# Fitting a minibinder to an acidic, partly aromatic surface

How does a small protein hold on to a surface where carboxylates lie beside exposed aromatic rings? Covering the rings takes nonpolar side chains, but any acid buried along with them loses its water and needs a polar partner in return. That is the problem posed by our target, an SMI1/KNR4 family protein from Bacillota.

Here is the target sequence: MNTQEIVKTIETNESIGLSEKDIADFEKEINWHFPAAYREILIAVDGGYGKIGDFYIDFWSLNDIIFYYEDIEDLDGLIPFASDGCGIAFAFDKKSEEIVSIPMDCLERNYAKIIAVNYDDFIDRLCLHKLQY

Our starting minibinder has 63 residues, with two helices joined by a loop: MPKGRKPTLKDVLKVFFGVMDEIMRENPEIKPSPNNPAYLAFVEGAREAVAELIELFKEYRKQ

Computed backbone of the complex, before any changes:
Amino acid sequence: MNTQEIVKTIETNESIGLSEKDIADFEKEINWHFPAAYREILIAVDGGYGKIGDFYIDFWSLNDIIFYYEDIEDLDGLIPFASDGCGIAFAFDKKSEEIVSIPMDCLERNYAKIIAVNYDDFIDRLCLHKLQY
Amino acid sequence: MPKGRKPTLKDVLKVFFGVMDEIMRENPEIKPSPNNPAYLAFVEGAREAVAELIELFKEYRKQ
Repeated sequence: MNTQEIVKTIETNESIGLSEKDIADFEKEINWHFPAAYREILIAVDGGYGKIGDFYIDFWSLNDIIFYYEDIEDLDGLIPFASDGCGIAFAFDKKSEEIVSIPMDCLERNYAKIIAVNYDDFIDRLCLHKLQY
Repeated sequence: MPKGRKPTLKDVLKVFFGVMDEIMRENPEIKPSPNNPAYLAFVEGAREAVAELIELFKEYRKQ
């Protein structure tokens, strides 16, 4: 499932799309870049939720991503960006390309579980009913 | 009773998701499945509730 198909599948929050500048400002602040395919979702829609494969996914707005990243101690380079709506967050690992799951009630690197080798793998696993988290 | 510190976002999320876990444990019809309408309704309601909780927390922090 490509970005365009994901965007058509999810219901958007009340706002549409981010400027390249808004995304780049955060990336510069943390000296890191979102995966290209994920960045396209943020540009097309700033947050949205729905069913992808066998999973419910709630992609957070950039404002919420920044809020969690800056407000939660002990993330140690993890950048939560989505949730399953049921107590699990999904995060990029700034120190690698991996995707992890973290319990929402324990947003700490020590509780993170590696679930995909990168964002594209994460999406493939979702669409192929192969994600374990 | 010890004097409490100001609650953090992690404290608030811990309580909220603890309550969600208890609700799911007590209500087996909400078993996780994207083909279960009760589960989808529960998850969508929880999504809205946590979003509202985050906004209330942001407002609390300004005081």

All structures here are computer models, and every effect on binding is predicted from them rather than measured. Each variant makes its swaps in the binder and is compared with the current lead, initially the starting design.

## The second helix and its neighbors

We begin with arginine 47 to valine and lysine 58 to isoleucine, a variant expected to be a much weaker binder. In the lead, binder Arg47 forms a salt bridge with target Asp58, hydrogen bonds to Asn13 and lies against Tyr49. Binder Lys58 pairs with target Asp64 and touches Phe67. The variant cannot be placed reliably, so we can only infer that removing these positive charges from an acidic surface is costly.

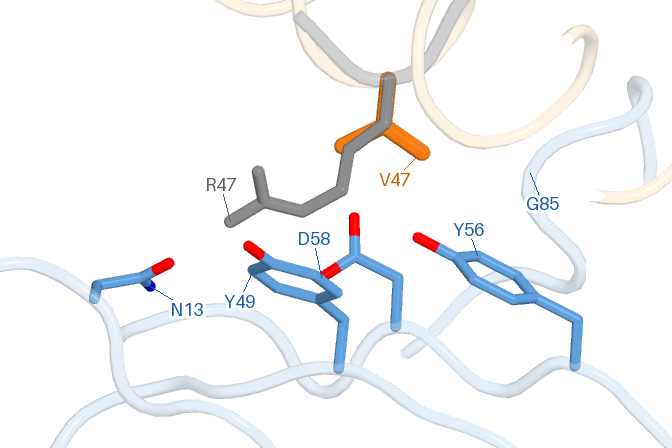
Arginine 47 to valine is overlaid on the lead's pose, with the old side chain gray, the new one orange, and target Asn13, Tyr49, Tyr56 and Asp58 blue. Here and below, any dashes link polar atoms that lie close in one sampled model; the text follows the consensus of the predictions, so the two can differ.

Valine 43 to tyrosine is predicted to be deleterious. The binder's compact valine sits against target Tyr56, Gly85 and Cys86. A phenol ring may be too large for that space, although there is no trustworthy pose to confirm a clash.

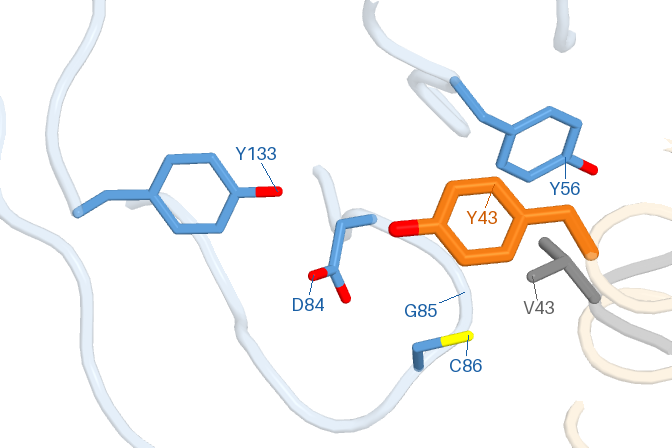
Valine 43 to tyrosine is shown near target Tyr56, Asp84, Gly85 and Cys86.

Together, phenylalanine 42 to tyrosine and arginine 61 to asparagine are predicted to destabilize the complex. Binder Phe42 touches target Cys86, while binder Arg61 forms a salt bridge with target Asp71. The new arrangement is uncertain, and either the added hydroxyl or the missing charge could be responsible.

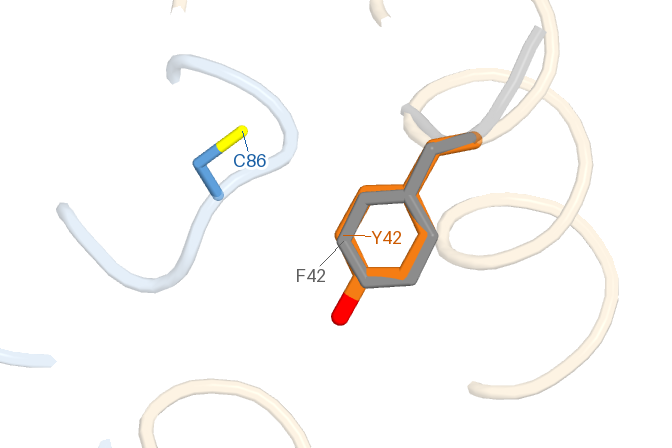
Phenylalanine 42 to tyrosine appears beside target Cys86.

## Along the first helix

With leucine 9 to methionine and lysine 58 to serine, we expect a much weaker binder. Binder Leu9 nestles among target Phe67, Tyr68, Asp71 and Ile72. Methionine is nonpolar too, but more flexible, and serine cannot replace lysine's salt bridge to target Asp64. Without a dependable model of the complex, both remain possible causes.

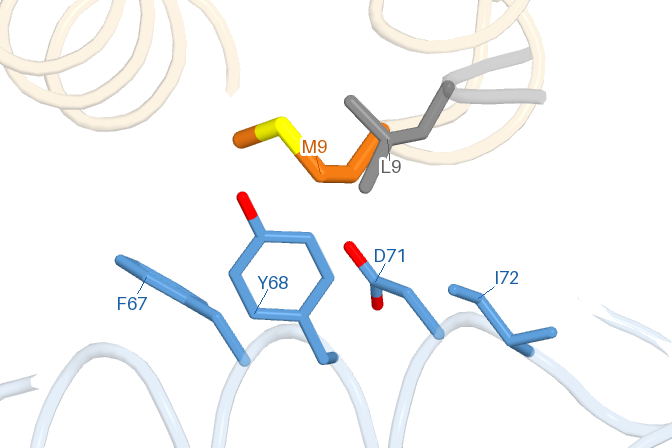
Leucine 9 to methionine is drawn among target Phe67, Tyr68, Asp71 and Ile72.

Combining leucine 9 to asparagine with methionine 24 to asparagine is predicted to be strongly deleterious. In the lead, the leucine covers aromatic rings on the target's helix, and the methionine touches target Cys86. No convincing pose emerges for the variant; small polar amides are presumably poor substitutes at one or both sites.

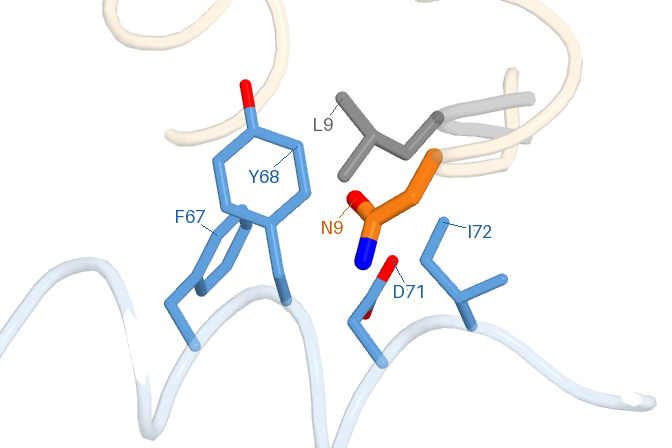
Leucine 9 to asparagine is overlaid on the lead's pose beside target Phe67, Tyr68, Asp71 and Ile72.

Methionine 24 to phenylalanine is predicted to be neutral. The ring meets target Cys86 as the methionine does, suggesting that this position accepts more than one nonpolar shape. The starting design remains our lead.

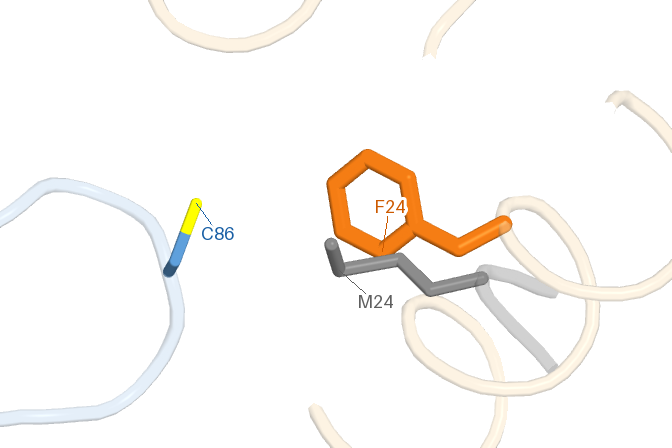
Methionine 24 to phenylalanine is shown with target Cys86.

Phenylalanine 17 to tyrosine is predicted to stabilize the complex greatly. Both rings rest against target Gly87 and Met104, so the contacts do not explain the gain. The hydroxyl might suit the polar backbone of the nearby target loop, but that is conjecture. This variant becomes the current lead.

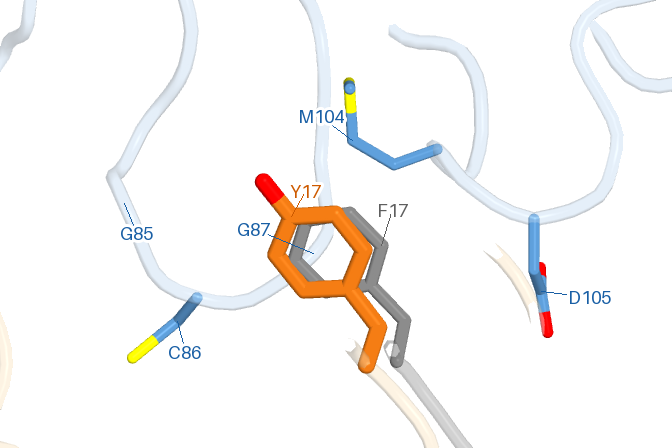
Phenylalanine 17 to tyrosine appears with target Gly85, Cys86, Gly87, Met104 and Asp105.

## The connecting loop and the second helix

For proline 34 to alanine with arginine 61 to lysine, the predicted effect is neutral. In the binder's loop, alanine keeps proline's contacts with target Lys51 and Asp54 and adds Phe55. The new lysine preserves the salt bridge to target Asp71. Elsewhere, binder Leu40 reaches target Tyr56, while binder Ile54 loses target Tyr68. These shifts may offset each other, and neither swap is kept from this variant.

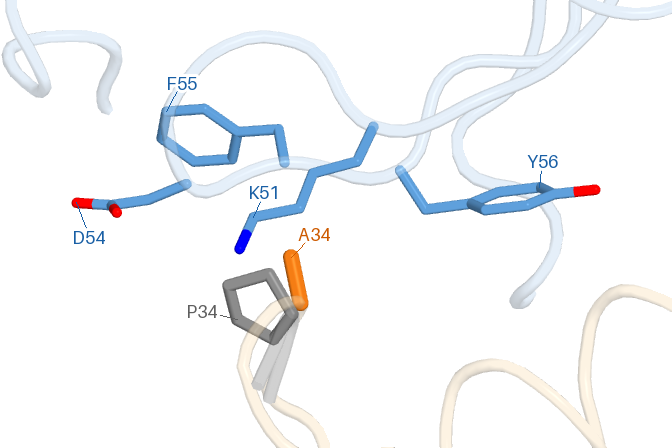
Proline 34 to alanine is drawn beside target Lys51, Asp54, Phe55 and Tyr56.

Arginine 47 to valine, now alone, is expected to leave binding about the same. Valine gives up the salt bridge to target Asp58 and the hydrogen bond to Asn13, but touches Tyr49, Tyr56 and Asp58. Binder Glu48 gains a hydrogen bond to target Tyr49, and binder Lys58 regains its salt bridge to target Asp64. Against that, binder Glu55 approaches the same acid, and contacts from the binder's loop to target Lys51 and from binder Leu9 to target Asp71 disappear.

The lead keeps its arginine. This result points toward binder Lys58 as the more important loss in our first variant, though the binder now also carries Tyr17, which clouds the comparison.

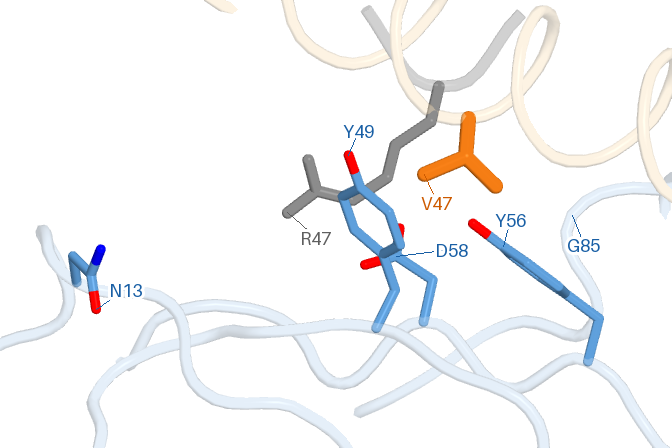
Arginine 47 to valine is shown with target Asn13, Tyr49, Tyr56 and Asp58.

Pairing proline 34 to alanine with isoleucine 54 to leucine is predicted to be beneficial. Again the alanine adds target Phe55, and binder Leu40 reaches target Tyr56. Binder Leu54 keeps target Tyr68 but gives up isoleucine's contact with Phe67. Leucine's different branching may fit the target helix better, or the loop may settle more comfortably; neither swap is tested alone. Both pass into the current lead.

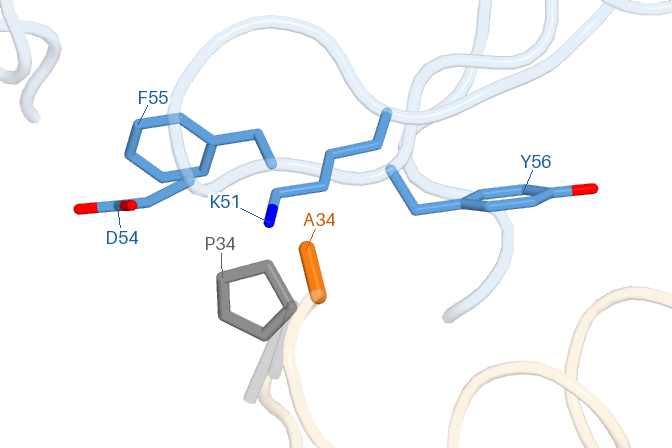
Proline 34 to alanine appears against target Lys51, Asp54, Phe55 and Tyr56.

## Around the target's helix and acidic loops

Leucine 9 to histidine plus arginine 61 to histidine is predicted to destabilize the complex severely. In the lead, both original side chains meet target Asp71, the arginine through a salt bridge. The variant's placement is unreliable, but histidine is more polar than leucine and usually uncharged, so it may fill neither role well.

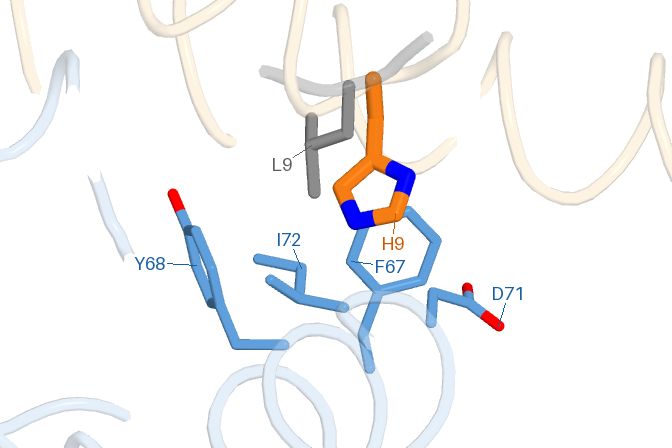
Leucine 9 to histidine is shown among target Phe67, Tyr68, Asp71 and Ile72.

A variant carrying leucine 9 to histidine and lysine 10 to arginine is expected to be a far weaker binder. Binder Lys10 lies along target Ile72 and forms salt bridges with Asp74 and Glu108. Because arginine retains the charge, suspicion falls on the histidine shared with the previous variant. There is no credible pose or single swap to settle it.

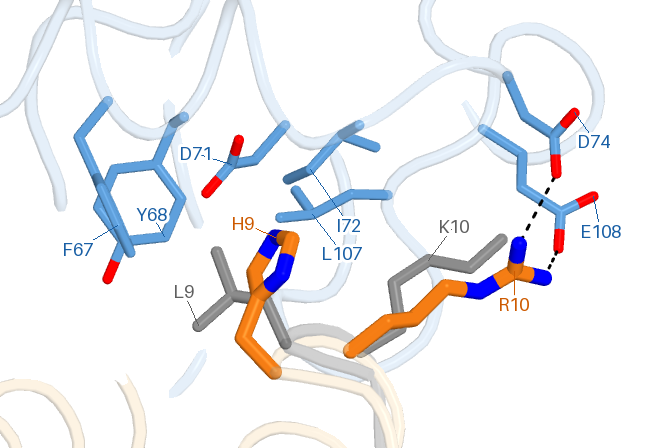
Leucine 9 to histidine and lysine 10 to arginine are drawn with target Phe67, Tyr68, Ile72, Asp74 and Glu108.

Lysine 10 to leucine with methionine 24 to isoleucine is predicted to be neutral. The leucine loses the salt bridges, keeps target Ile72 and adds Asp105 and Leu107. The isoleucine only grazes target Cys86, which binder Tyr17 now touches. New packing may compensate for the lost charge pairing, and the lead stays unchanged.

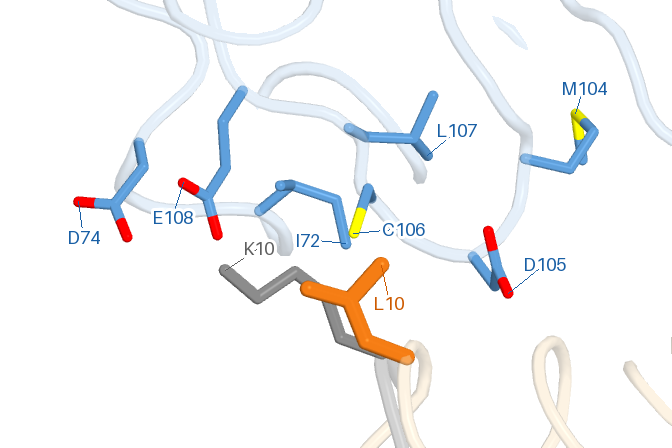
Lysine 10 to leucine appears near target Ile72, Asp74, Asp105, Leu107 and Glu108.

## The target's cysteine loop and strands

Methionine 20 to phenylalanine gives a variant expected to be a weaker binder. The methionine, on the binder's first helix, just brushes target Gly85 and Cys86, and the ring brushes only Gly85. Such slight contacts explain little, though a rigid ring may be harder to accommodate than a flexible chain.

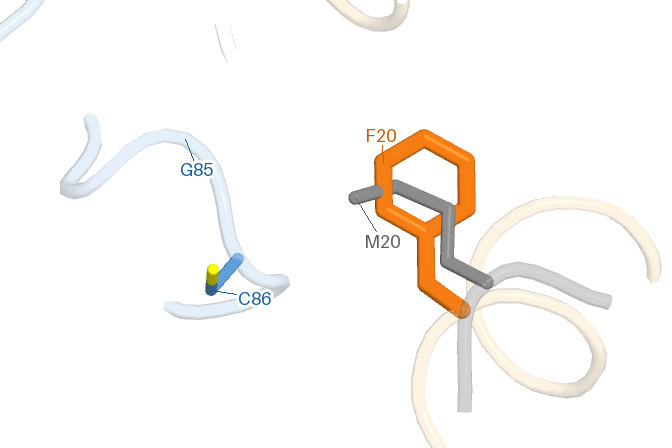
Methionine 20 to phenylalanine is shown beside target Gly85 and Cys86.

Leucine 9 to tyrosine and arginine 47 to asparagine are together predicted to be strongly deleterious. The tyrosine retains target Phe67 and Tyr68 but loses Asp71 and Ile72. The asparagine hydrogen bonds to target Tyr56 and Asp58, giving up the salt bridge and the contact with Tyr49. Among other shifts, binder Leu54 moves from target Tyr68 to Phe67, and binder Glu55 approaches the like charge of target Asp64. A bulky ring may disturb the fit along the target helix, but we cannot separate the swaps.

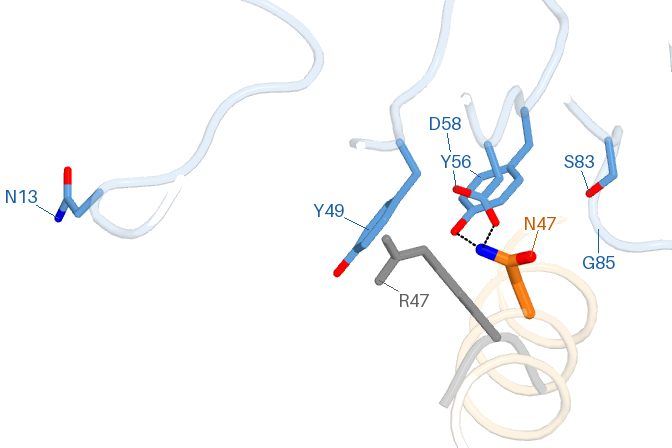
Arginine 47 to asparagine is drawn with target Asn13, Tyr49, Tyr56 and Asp58.

Tyrosine 39 to tryptophan with glutamate 44 to isoleucine is predicted to stabilize the complex. Both sit on the binder's second helix. The tryptophan keeps target Cys86 and extends to Tyr56, while the isoleucine meets target Tyr49 and Tyr56 as the glutamate does. Binder Tyr17 gains target Cys86, and binder Ala34 loses target Asp54. A broader ring and a nonpolar replacement for an acid plausibly cover the target's tyrosines better. The credit belongs to the pair, and both are kept.

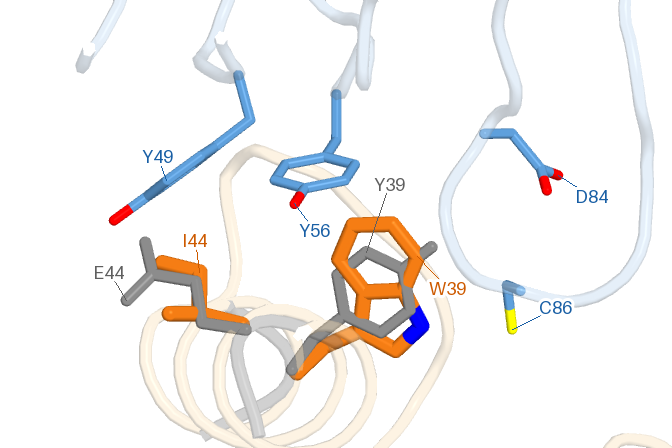
Tyrosine 39 to tryptophan and glutamate 44 to isoleucine appear with target Tyr49, Tyr56, Asp84 and Cys86.

## The whole interface

The best design overall carries Tyr17, Ala34, Trp39, Ile44 and Leu54, and is expected to be a much stronger binder than the start.

Here is its sequence: MPKGRKPTLKDVLKVFYGVMDEIMRENPEIKPSANNPAWLAFVIGAREAVAELLELFKEYRKQ

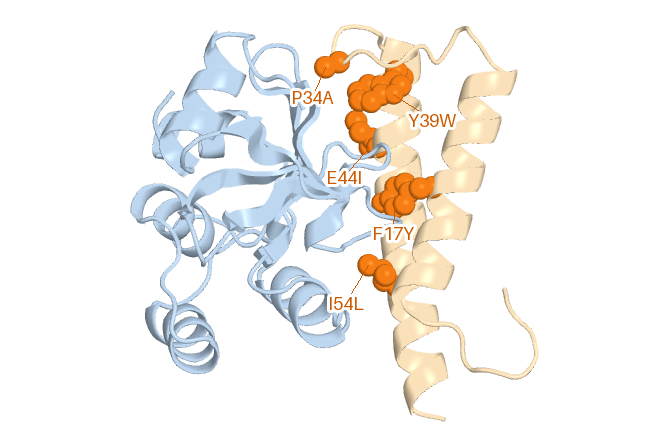
The final complex shows the target in pale blue and the binder in pale orange, with side chains that differ from the start as orange spheres.

So what does this target want? The predictions most clearly favor tyrosine at binder position 17, against target Cys86, Gly87 and Met104. Over the tyrosines of the target's strands, they favor binder Trp39 and Ile44 together, beside a compact Val43. Binder Ala34 and Leu54 are likewise favored as a pair.

At the target's helix, the predictions favor keeping the binder's nonpolar Leu9, with positive side chains at binder positions 58 and 61 facing target Asp64 and Asp71, though all that evidence comes from paired swaps. The salt bridges from binder Lys10 and Arg47 appear replaceable by packing, and binder position 24 tolerates several nonpolar shapes.

The predictions argue against bulky rings at binder positions 20 and 43, and every variant that replaces binder Leu9 is expected to bind far more weakly. The favored binder covers the target's rings with well-fitted nonpolar side chains and keeps positive charge beside the acids of its helix.